Researcher: The target is a HAD family hydrolase from a Polyangiaceae bacterium, possibly a single domain of it: MAKLLLVLDLDETLVHAREDALLGAPDWSIARYHVYKRPHVDWFLETVLARYEVAIWTAAGRTYAEAVVDRLLGAAASKLAFLWCAERCTQRFDHETRNRDTVKKLLKVRRRGYDLARVVAVDDTASKYQLSYGNLVVVPPFEGDRLDQELSRLARYLAYLDGFRDVRPVEKRGWRSRAAGDDF

The starting binder is a nanobody, numbered sequentially along its chain: QVQLQESGGGLVQPGGSLRLSCAASGFTSSISSMGWFRQAPGKEREFVAASTRSGILTNYADSVKGRFTISTDNAKNTVYLQMNSLNSGDTAVYYCAAVDGGVSGWSKRRLYDYWGQGTQVTVSS

In silico complex, binder last:
């Protein structure tokens, strides 16, 4: 089987950034933003980089994304398969909501030579992968809860998904309940 | 259309230093990263170093870590490679390269969209 490619969102998935500081001190300040690391993010990134191909795809601007990735990964940022930002996203008009959706089209990942049967996207916002729900694991948005355990659960669930030749037909709704158990 | 022009190559003694420059011209607004590869006679072109245009993220081949430093000047659309403590293994043609639209496998030659003509670096004893 091809090595799994893990495509991670940044904001509300690995970190939370805001202009107004929370009660606790931020992990960093980047320009006008106070940035808070999701609990276990350093361990999570080390763990997944050791096992999978890892990429980051964010709807954020490139300068901010590069600064966050530098702080999160430092030298390990060179191990990323890619860092894609807002300029790689596609805007789609949703006629039902009459809003523009930001979409991450996995066709762009396939064109870089990846087998989509072995691609897992992780994002807090499902509509970003509205063309590729079969590849998507939706995480609860991180907004500063220091007791958040979602990255620990996610790491176990990704190890489960890694056993499938094709991750797309695997039912992923309810994954958090499965990951809370002791069998993966 | 992006054009890359290297400069700064030459002949240097072992232990010496050189600074390579690469200026990008044309429609450069989509370039996200620039880097350096090198090719010694009879060898395949190999990765040396890369940087995002902001200079925030950098990547180095293991063989040059601690000796070479990549830097950028966005105002001039230029990337630099400071090469210190040169040895005979560094003799090669050095090529500037650029990535359109993202950081993508910086060490992988086939992912670079634009290439310069190359500049010769020779380290002779």
């Amino acid at each position: 089987m091809a090595k799994l490619l893990l495509v991670l969102d940044l904001d509300e998935t690995l970190v939370h950034a805001r202009e107004d500081a929370l009660l606790g001190a931020p992990d960093w300040s980047i320009a006008r933003y106070h940035v808070y690391k999701r609990p276990h993010v350093d361990w999570f990134l080390e763990t997944v980089l050791a096992r999978y191909e890892v990429a980051i795809w964010t709807a954020a601007g490139r300068t901010y994304a590069e600064a966050v990735v530098d702080r999160l990964l430092g030298a390990a940022a060179s191990k990323l398969a890619f860092l894609w930002c807002a300029e790689r996203c596609t805007q789609r008009f949703d006629h039902e909501t009459r809003n523009r959706d930001t979409v991450k089209k996995l066709l762009k990942v396939r064109r870089r030579g990846y087998d989509l049967a072995r691609v897992v996207a992780v994002d807090d916002t499902a509509s970003k992968y509205q063309l590729s729900y079969g590849n998507l694991v939706v995480v609860p948005p991180f907004e500063g809860d220091r007791l958040d355990q979602e990255l620990s659960r996610l790491a176990r669930y990704l190890a489960y998904l890694d056993g499938f030749r094709d991750v797309r037909p695997v039912e992923k709704r309810g994954w958090r309940s499965r990951a809370a158990g002791d069998d993966f | 259309q992006v054009q890359l022009q290297e400069s700064g190559g030459g002949l240097v003694q072992p232990g010496g230093s050189l600074r390579l420059s690469c200026a990008a011209s044309g429609f450069t607004s989509s370039i996200s990263s620039m880097g350096w590869f090198r090719q010694a006679p009879g060898k395949e072109r190999e990765f040396v170093a890369a940087s995002t245009r902001s200079g925030i993220l950098t990547n180095y081949a293991d063989s040059v870590k601690g000796r070479f430093t990549i830097s950028t000047d966005n105002a001039k659309n230029t990337v630099y490679l400071q090469m210190n403590s040169l040895n005979s293994g560094d003799t090669a043609v050095y090529y500037c390269a650029a990535v359109d639209g993202g950081v993508s496998g910086w060490s992988k030659r086939r992912l670079y969209d634009y290439w310069g003509q190359g500049t010769q670096v020779t380290v002779s004893s």

Modeller: Every structure and binding effect here is a computer prediction, not a measurement.

Researcher: Does giving the binder alanine in place of Val103 and arginine in place of Ser104 weaken or strengthen binding?

Modeller: It weakens predicted binding greatly. In CDR3, Val103 makes a backbone hydrogen bond with the target's Leu83, and Ser104 grazes Ala81 and Phe82. The mutant has no reliable pose; a long, charged arginine may suit this greasy patch poorly. The starting design remains the running best.

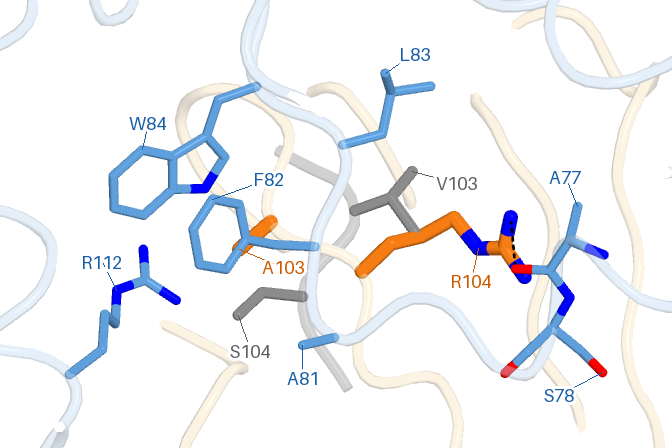
Arginine at 104 and alanine at 103 near the target's Ala81, Phe82 and Leu83, with old side chains gray, new ones orange and target residues blue. These views use one predicted model apiece and draw its polar contacts as dashes; the text counts only contacts that most of the models share.

Researcher: Judge the mutant with leucine in place of Asp100 and aspartate in place of Gly105: does binding drop?

Modeller: Yes, predicted binding drops steeply. Both original residues hydrogen-bond through their backbones, Asp100 to the target's Arg88 and Gly105 to its Ala81. The mutant cannot be placed confidently, perhaps because the loop changes shape.

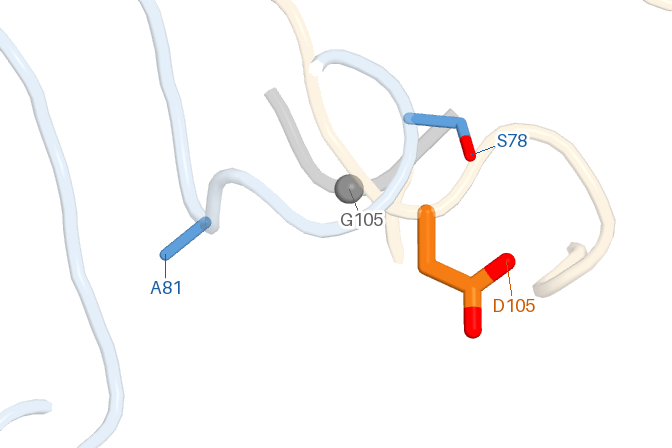
Aspartate at 105 with the target's Ser78 and Ala81.

Researcher: How does a mutant with asparagine in place of Ser54 and arginine in place of Leu57 compare with the running best?

Modeller: It is predicted to bind far more weakly. In CDR2, Ser54 hydrogen-bonds to the target's Glu66, while Leu57 rests against Glu66 and Asp70. Arginine might seem a natural partner for those acids, yet no convincing pose emerges.

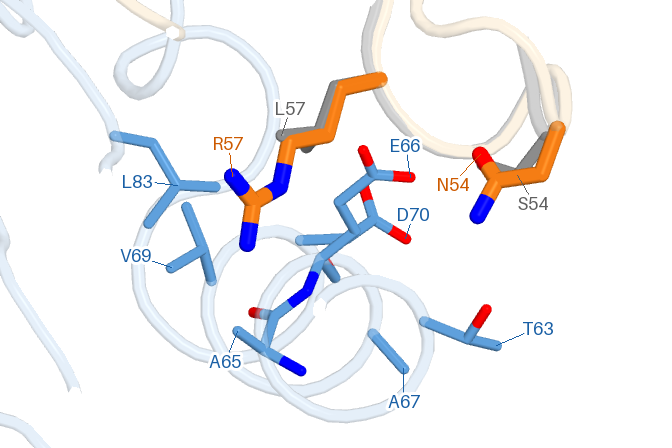
Arginine at 57 and asparagine at 54, overlaid on the earlier pose near the target's Glu66 and Asp70.

Researcher: Take glutamine in place of Ser32, aspartate in place of Gly101, isoleucine in place of Ser104 and methionine in place of Arg110. Improvement or liability?

Modeller: A predicted improvement, and all four carry forward into the new running best. Gln32 in CDR1 keeps serine's contact with the target's Arg62 and adds a hydrogen bond. Asp101 lies against the target's Trp84 and forms salt bridges with Arg88 and Arg112, although the backbone bonds from 100 and 101 to Arg88 go. Ile104 settles against the target's Leu83, and position 110 has no lasting contact either way. Charge pairing and added hydrophobic contact plausibly help, but no replacement can take sole credit.

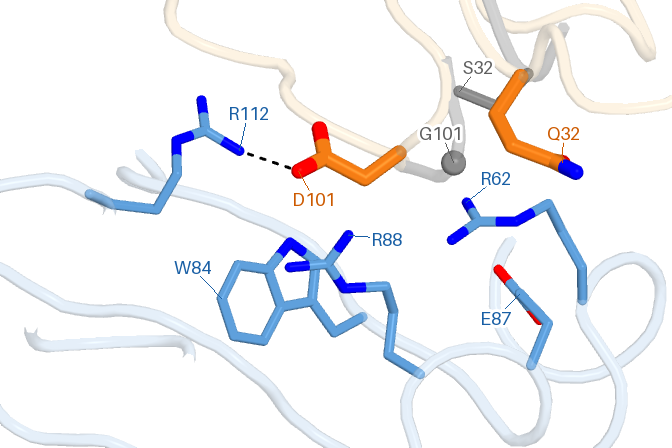
Aspartate at 101 and glutamine at 32 with the target's Arg62, Trp84, Arg88 and Arg112.

Researcher: Do serine in place of Ile56 and isoleucine in place of Leu57 weaken or strengthen binding?

Modeller: They weaken it sharply in the prediction. Ile56 and Leu57 cover the target's helix at Glu66 and Asp70, with Leu57 also reaching Val69. The mutant finds no dependable pose. Serine offers less nonpolar surface, and isoleucine branches closer to the backbone than leucine, so either could spoil the fit.

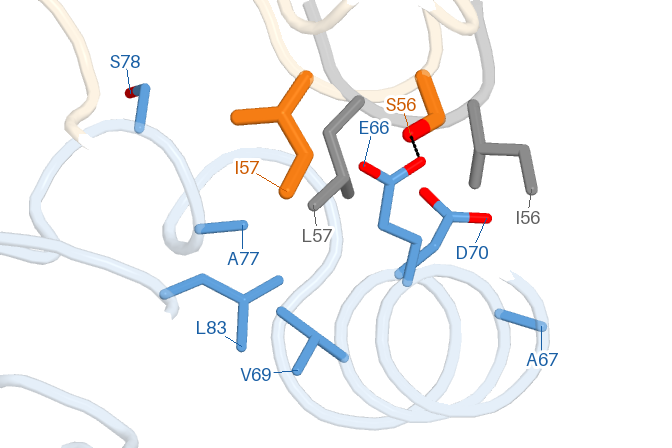
Isoleucine at 57 and serine at 56 near the target's Glu66, Val69 and Asp70.

Researcher: Now judge isoleucine in place of Leu57 with threonine in place of Ile104: does binding drop?

Modeller: Yes, the modelled drop is large, and the pose is uncertain. Leu57's fit on the helix may matter again, but threonine also makes the side chain facing the target's Leu83 smaller and more polar.

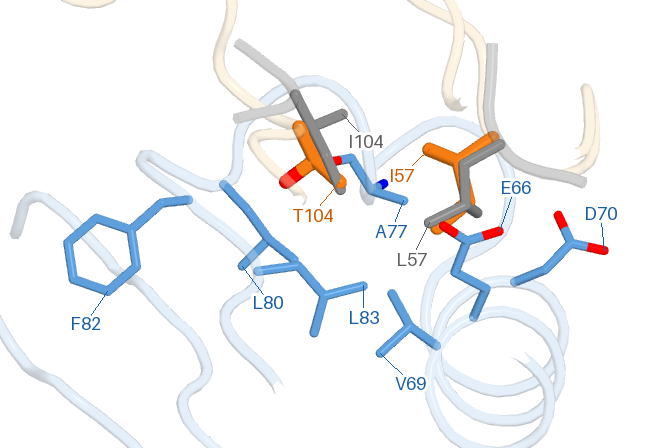
Isoleucine at 57 and threonine at 104 with the target's Glu66, Val69 and Leu83.

Researcher: Describe binding with alanine in place of Ser54 and phenylalanine in place of Ile104.

Modeller: It is predicted to be weaker than for the running best. Alanine lacks the hydroxyl that bonds to the target's Glu66 and only brushes it. Phe104 keeps the contact with the target's Leu83 and adds Leu80, so the lost hydrogen bond is the more visible suspect.

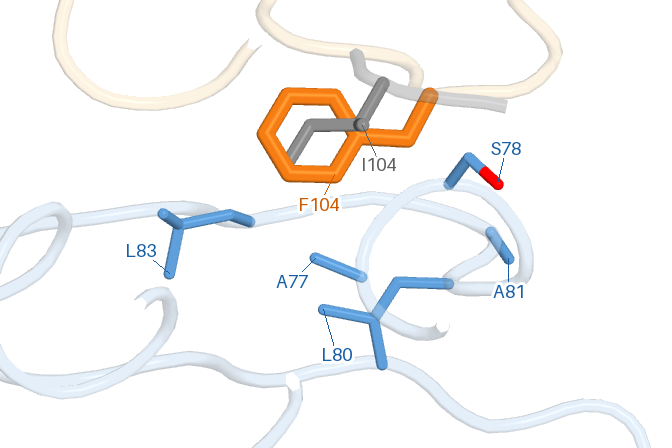
Phenylalanine at 104 with the target's Leu80 and Leu83.

Researcher: Are arginine in place of Ile56, glutamate in place of Ile104, tyrosine in place of Gly105 and aspartate in place of Lys108 an improvement or a liability?

Modeller: A severe predicted liability, with no trustworthy pose. Charges replace the isoleucines lying against the target's Glu66, Asp70 and Leu83, which probably costs packing. Gly105 and Lys108 have no stable contacts here, though replacing them could reshape CDR3.

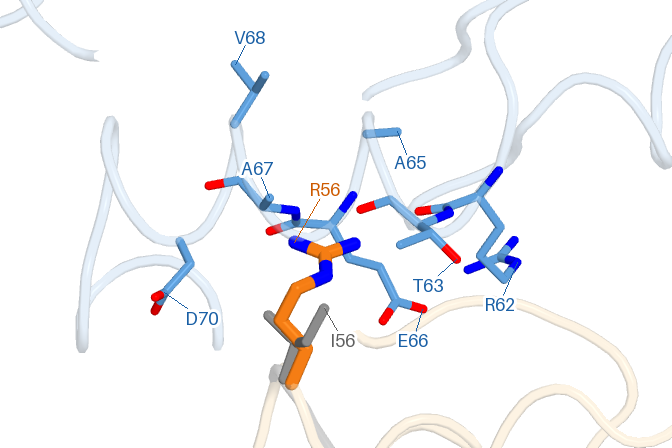
Arginine at 56, superimposed on the earlier pose near the target's Glu66, Ala67 and Asp70.

Researcher: Do phenylalanine in place of Ser29, serine in place of Gln32, glutamate in place of Asp101 and leucine in place of Ile104 weaken or strengthen binding?

Modeller: They weaken predicted binding. Ser32 still touches the target's Arg62 but loses the hydrogen bond, and Phe29 only skims that arginine. Glu101 keeps the charge yet loses the salt bridges, hardly reaching Arg88, which suggests length matters too. Leu104 leaves the target's Leu83 for a faint contact with Leu80.

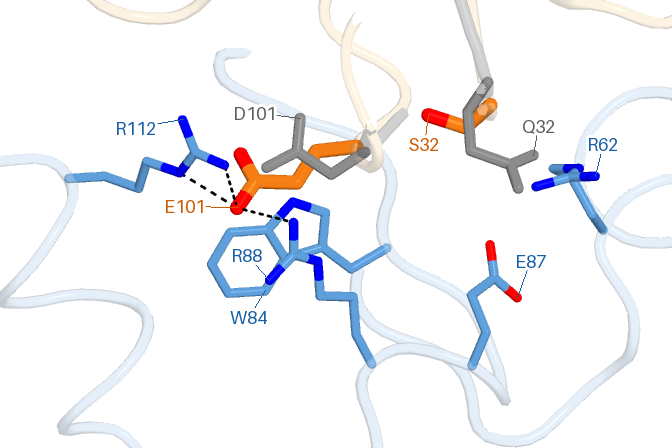
Glutamate at 101 and serine at 32 with the target's Arg62, Arg88 and Arg112.

Researcher: With tyrosine in place of Ile104 and proline in place of Gly105, does binding drop?

Modeller: Yes, it is expected to drop. Tyr104 lies against the target's Ala77 and Ser78 instead of Leu83. Proline, like the glycine, makes no persistent contact, but may constrain the loop unhelpfully.

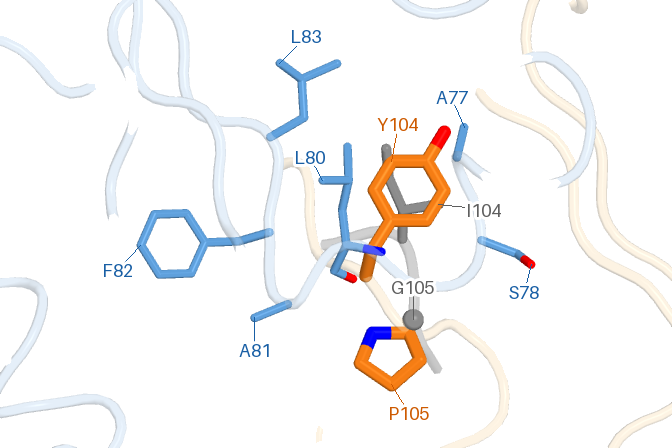
Tyrosine at 104 and proline at 105 near the target's Ala77, Ser78 and Leu83.

Researcher: How does the binder compare with lysine in place of Ser54, valine in place of Ile56, serine in place of Asp100 and arginine in place of Lys108?

Modeller: It binds much more weakly than the running best in the prediction, without a credible pose. Positions 100 and 108 have no regular contacts to lose, so suspicion falls on CDR2, where the hydroxyl bonding to the target's Glu66 disappears and the side chain against Glu66 and Asp70 shrinks.

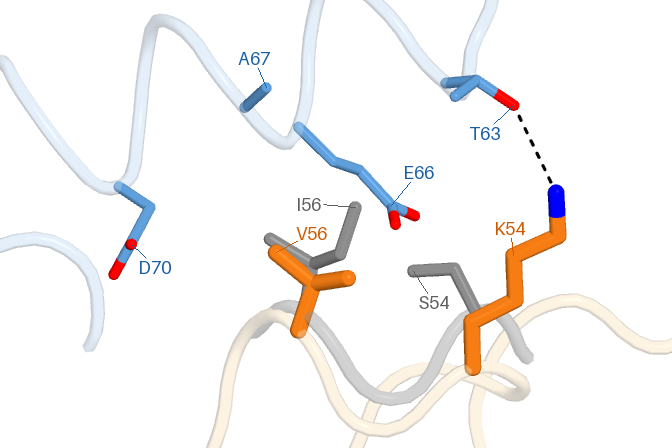
Valine at 56 and lysine at 54 with the target's Glu66 and Asp70.

Researcher: Do tyrosine in place of Asp101 and lysine in place of Val103 improve binding, or are they a liability?

Modeller: They are a major predicted liability, leaving the pose unresolved. Tyrosine cannot form Asp101's salt bridges with the target's Arg88 and Arg112. Val103 lightly touches Arg112, so lysine there may add repulsion.

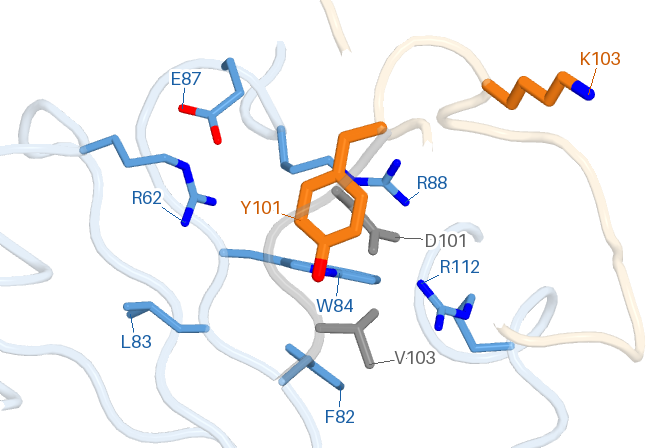
Tyrosine at 101 and lysine at 103, overlaid on the earlier pose near the target's Arg88 and Arg112.

Researcher: Do tyrosine in place of Gln32, asparagine in place of Leu57, leucine in place of Asp101 and tryptophan in place of Gly102 weaken or strengthen binding?

Modeller: They weaken computed binding greatly, and no firm pose results. The side chains gripping the target's Arg62, its helix around Val69, and Arg88 and Arg112 all change together. Tryptophan may also crowd the spot where Gly102 brushes the target's Leu83 and Trp84.

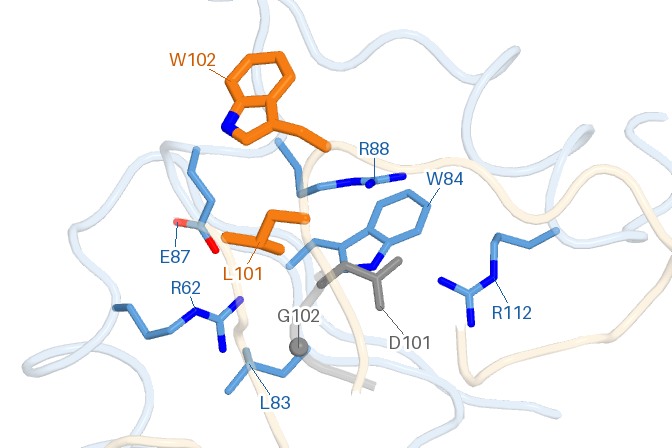
Leucine at 101 and tryptophan at 102, superimposed on the earlier pose near the target's Trp84, Arg88 and Arg112.

Researcher: Judge glutamate in place of Asp100 with proline in place of Lys108: does binding drop?

Modeller: No, predicted binding climbs greatly, and this mutant becomes the running best. Neither original residue has a lasting contact; Glu100 just grazes the target's Arg88, and Pro108 stays clear. The gains lie elsewhere: Asp101 adds contact with the target's Phe82 and a backbone hydrogen bond with Leu83, and Ile104 meets Ala77. The replacements may settle CDR3 into a better shape, though their direct contacts don't explain the gain.

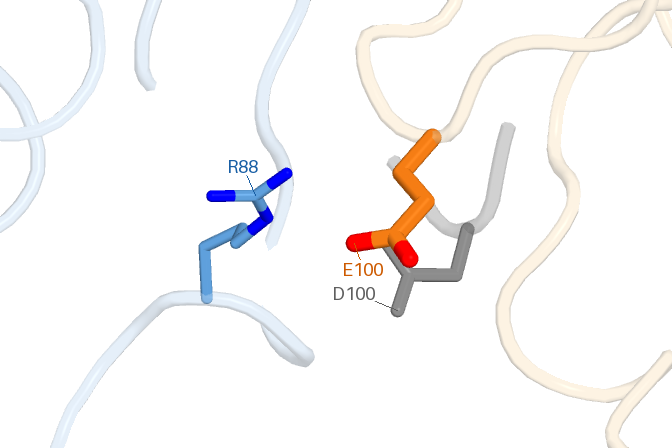
Glutamate at 100 with the target's Arg88.

Researcher: Describe binding with serine in place of Gln32, glutamate in place of Asp101, alanine in place of Arg109 and arginine in place of Met110.

Modeller: It is predicted to be far weaker than for the running best. The pose shifts, and Glu101 trades the salt bridges for a backbone bond to the target's Arg88, landing near the like-charged Glu87. Ala109 gives up arginine's salt bridge with the target's Glu53 and its contact with Tyr114. Ser32 loses the hydrogen bond to Arg62, Ile104 leaves Ala77 and Ser78, and position 110 remains marginal.

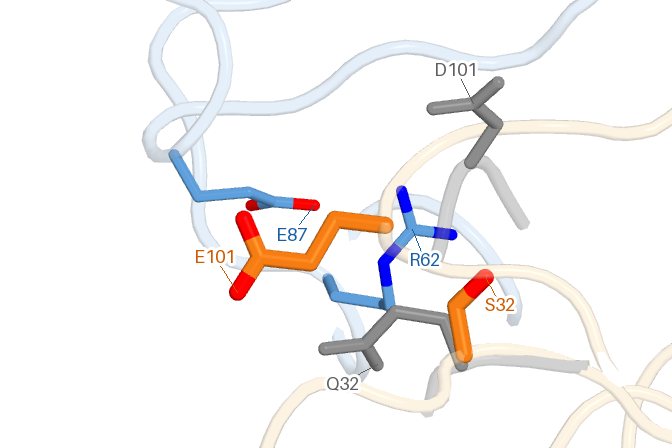
Glutamate at 101 and serine at 32 with the target's Arg62 and Glu87, the old binder overlaid on the new pose.

Researcher: Are valine in place of Ile56 and asparagine in place of Arg109 an improvement or a liability?

Modeller: A predicted liability. Val56 still lies on the target's helix, touching Glu66 and Asp70 rather than Thr63 and Glu66. The shorter, neutral Asn109 scarcely reaches the target's Glu53 and Tyr114, and the lost salt bridge is a likely cost.

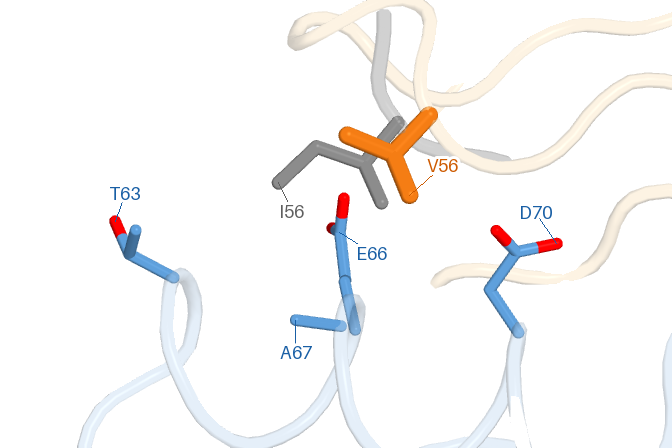
Valine at 56 with the target's Thr63, Glu66 and Asp70.

Researcher: Which design is best overall?

Modeller: The one carrying Gln32, Glu100, Asp101, Ile104, Pro108 and Met110, predicted to bind far better than the start, with a confidently modelled interface: QVQLQESGGGLVQPGGSLRLSCAASGFTSSIQSMGWFRQAPGKEREFVAASTRSGILTNYADSVKGRFTISTDNAKNTVYLQMNSLNSGDTAVYYCAAVEDGVIGWSPRMLYDYWGQGTQVTVSS

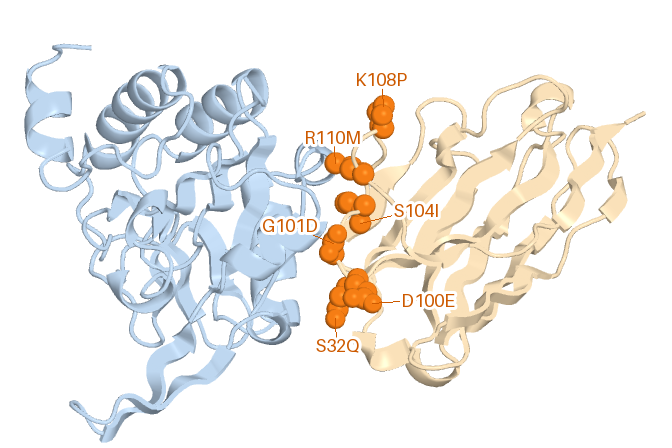
The final complex, with the target pale blue, the binder pale orange and side chains that differ from the start as orange spheres.

Researcher: What does this target want from a binder?

Modeller: On the target's helix, the predictions favor Gln32 hydrogen-bonding to Arg62, the small hydroxyl side chains of Thr52 and Ser54 bonding to Glu66, and nonpolar Ile56 and Leu57 covering the stretch from Thr63 to Asp70.

In CDR3, they favor a short acid at 101, which pairs with the target's Arg88 and Arg112 while its backbone bonds to Leu83. The binder's Asp113 also pairs with Arg112, and its Arg109 with Glu53. Val103 and Ile104 supply hydrophobic contact with the target's Phe82, Ala77 and Ser78, while Glu100 and Pro108 may support the loop indirectly.

The predictions argue against positive charges at 54, 56 or 57 despite the nearby acids, charges at 103 or 104, lengthening or neutralizing Asp101, and shortening Arg109. Every mutant changes several residues, so each single-position preference is an inference.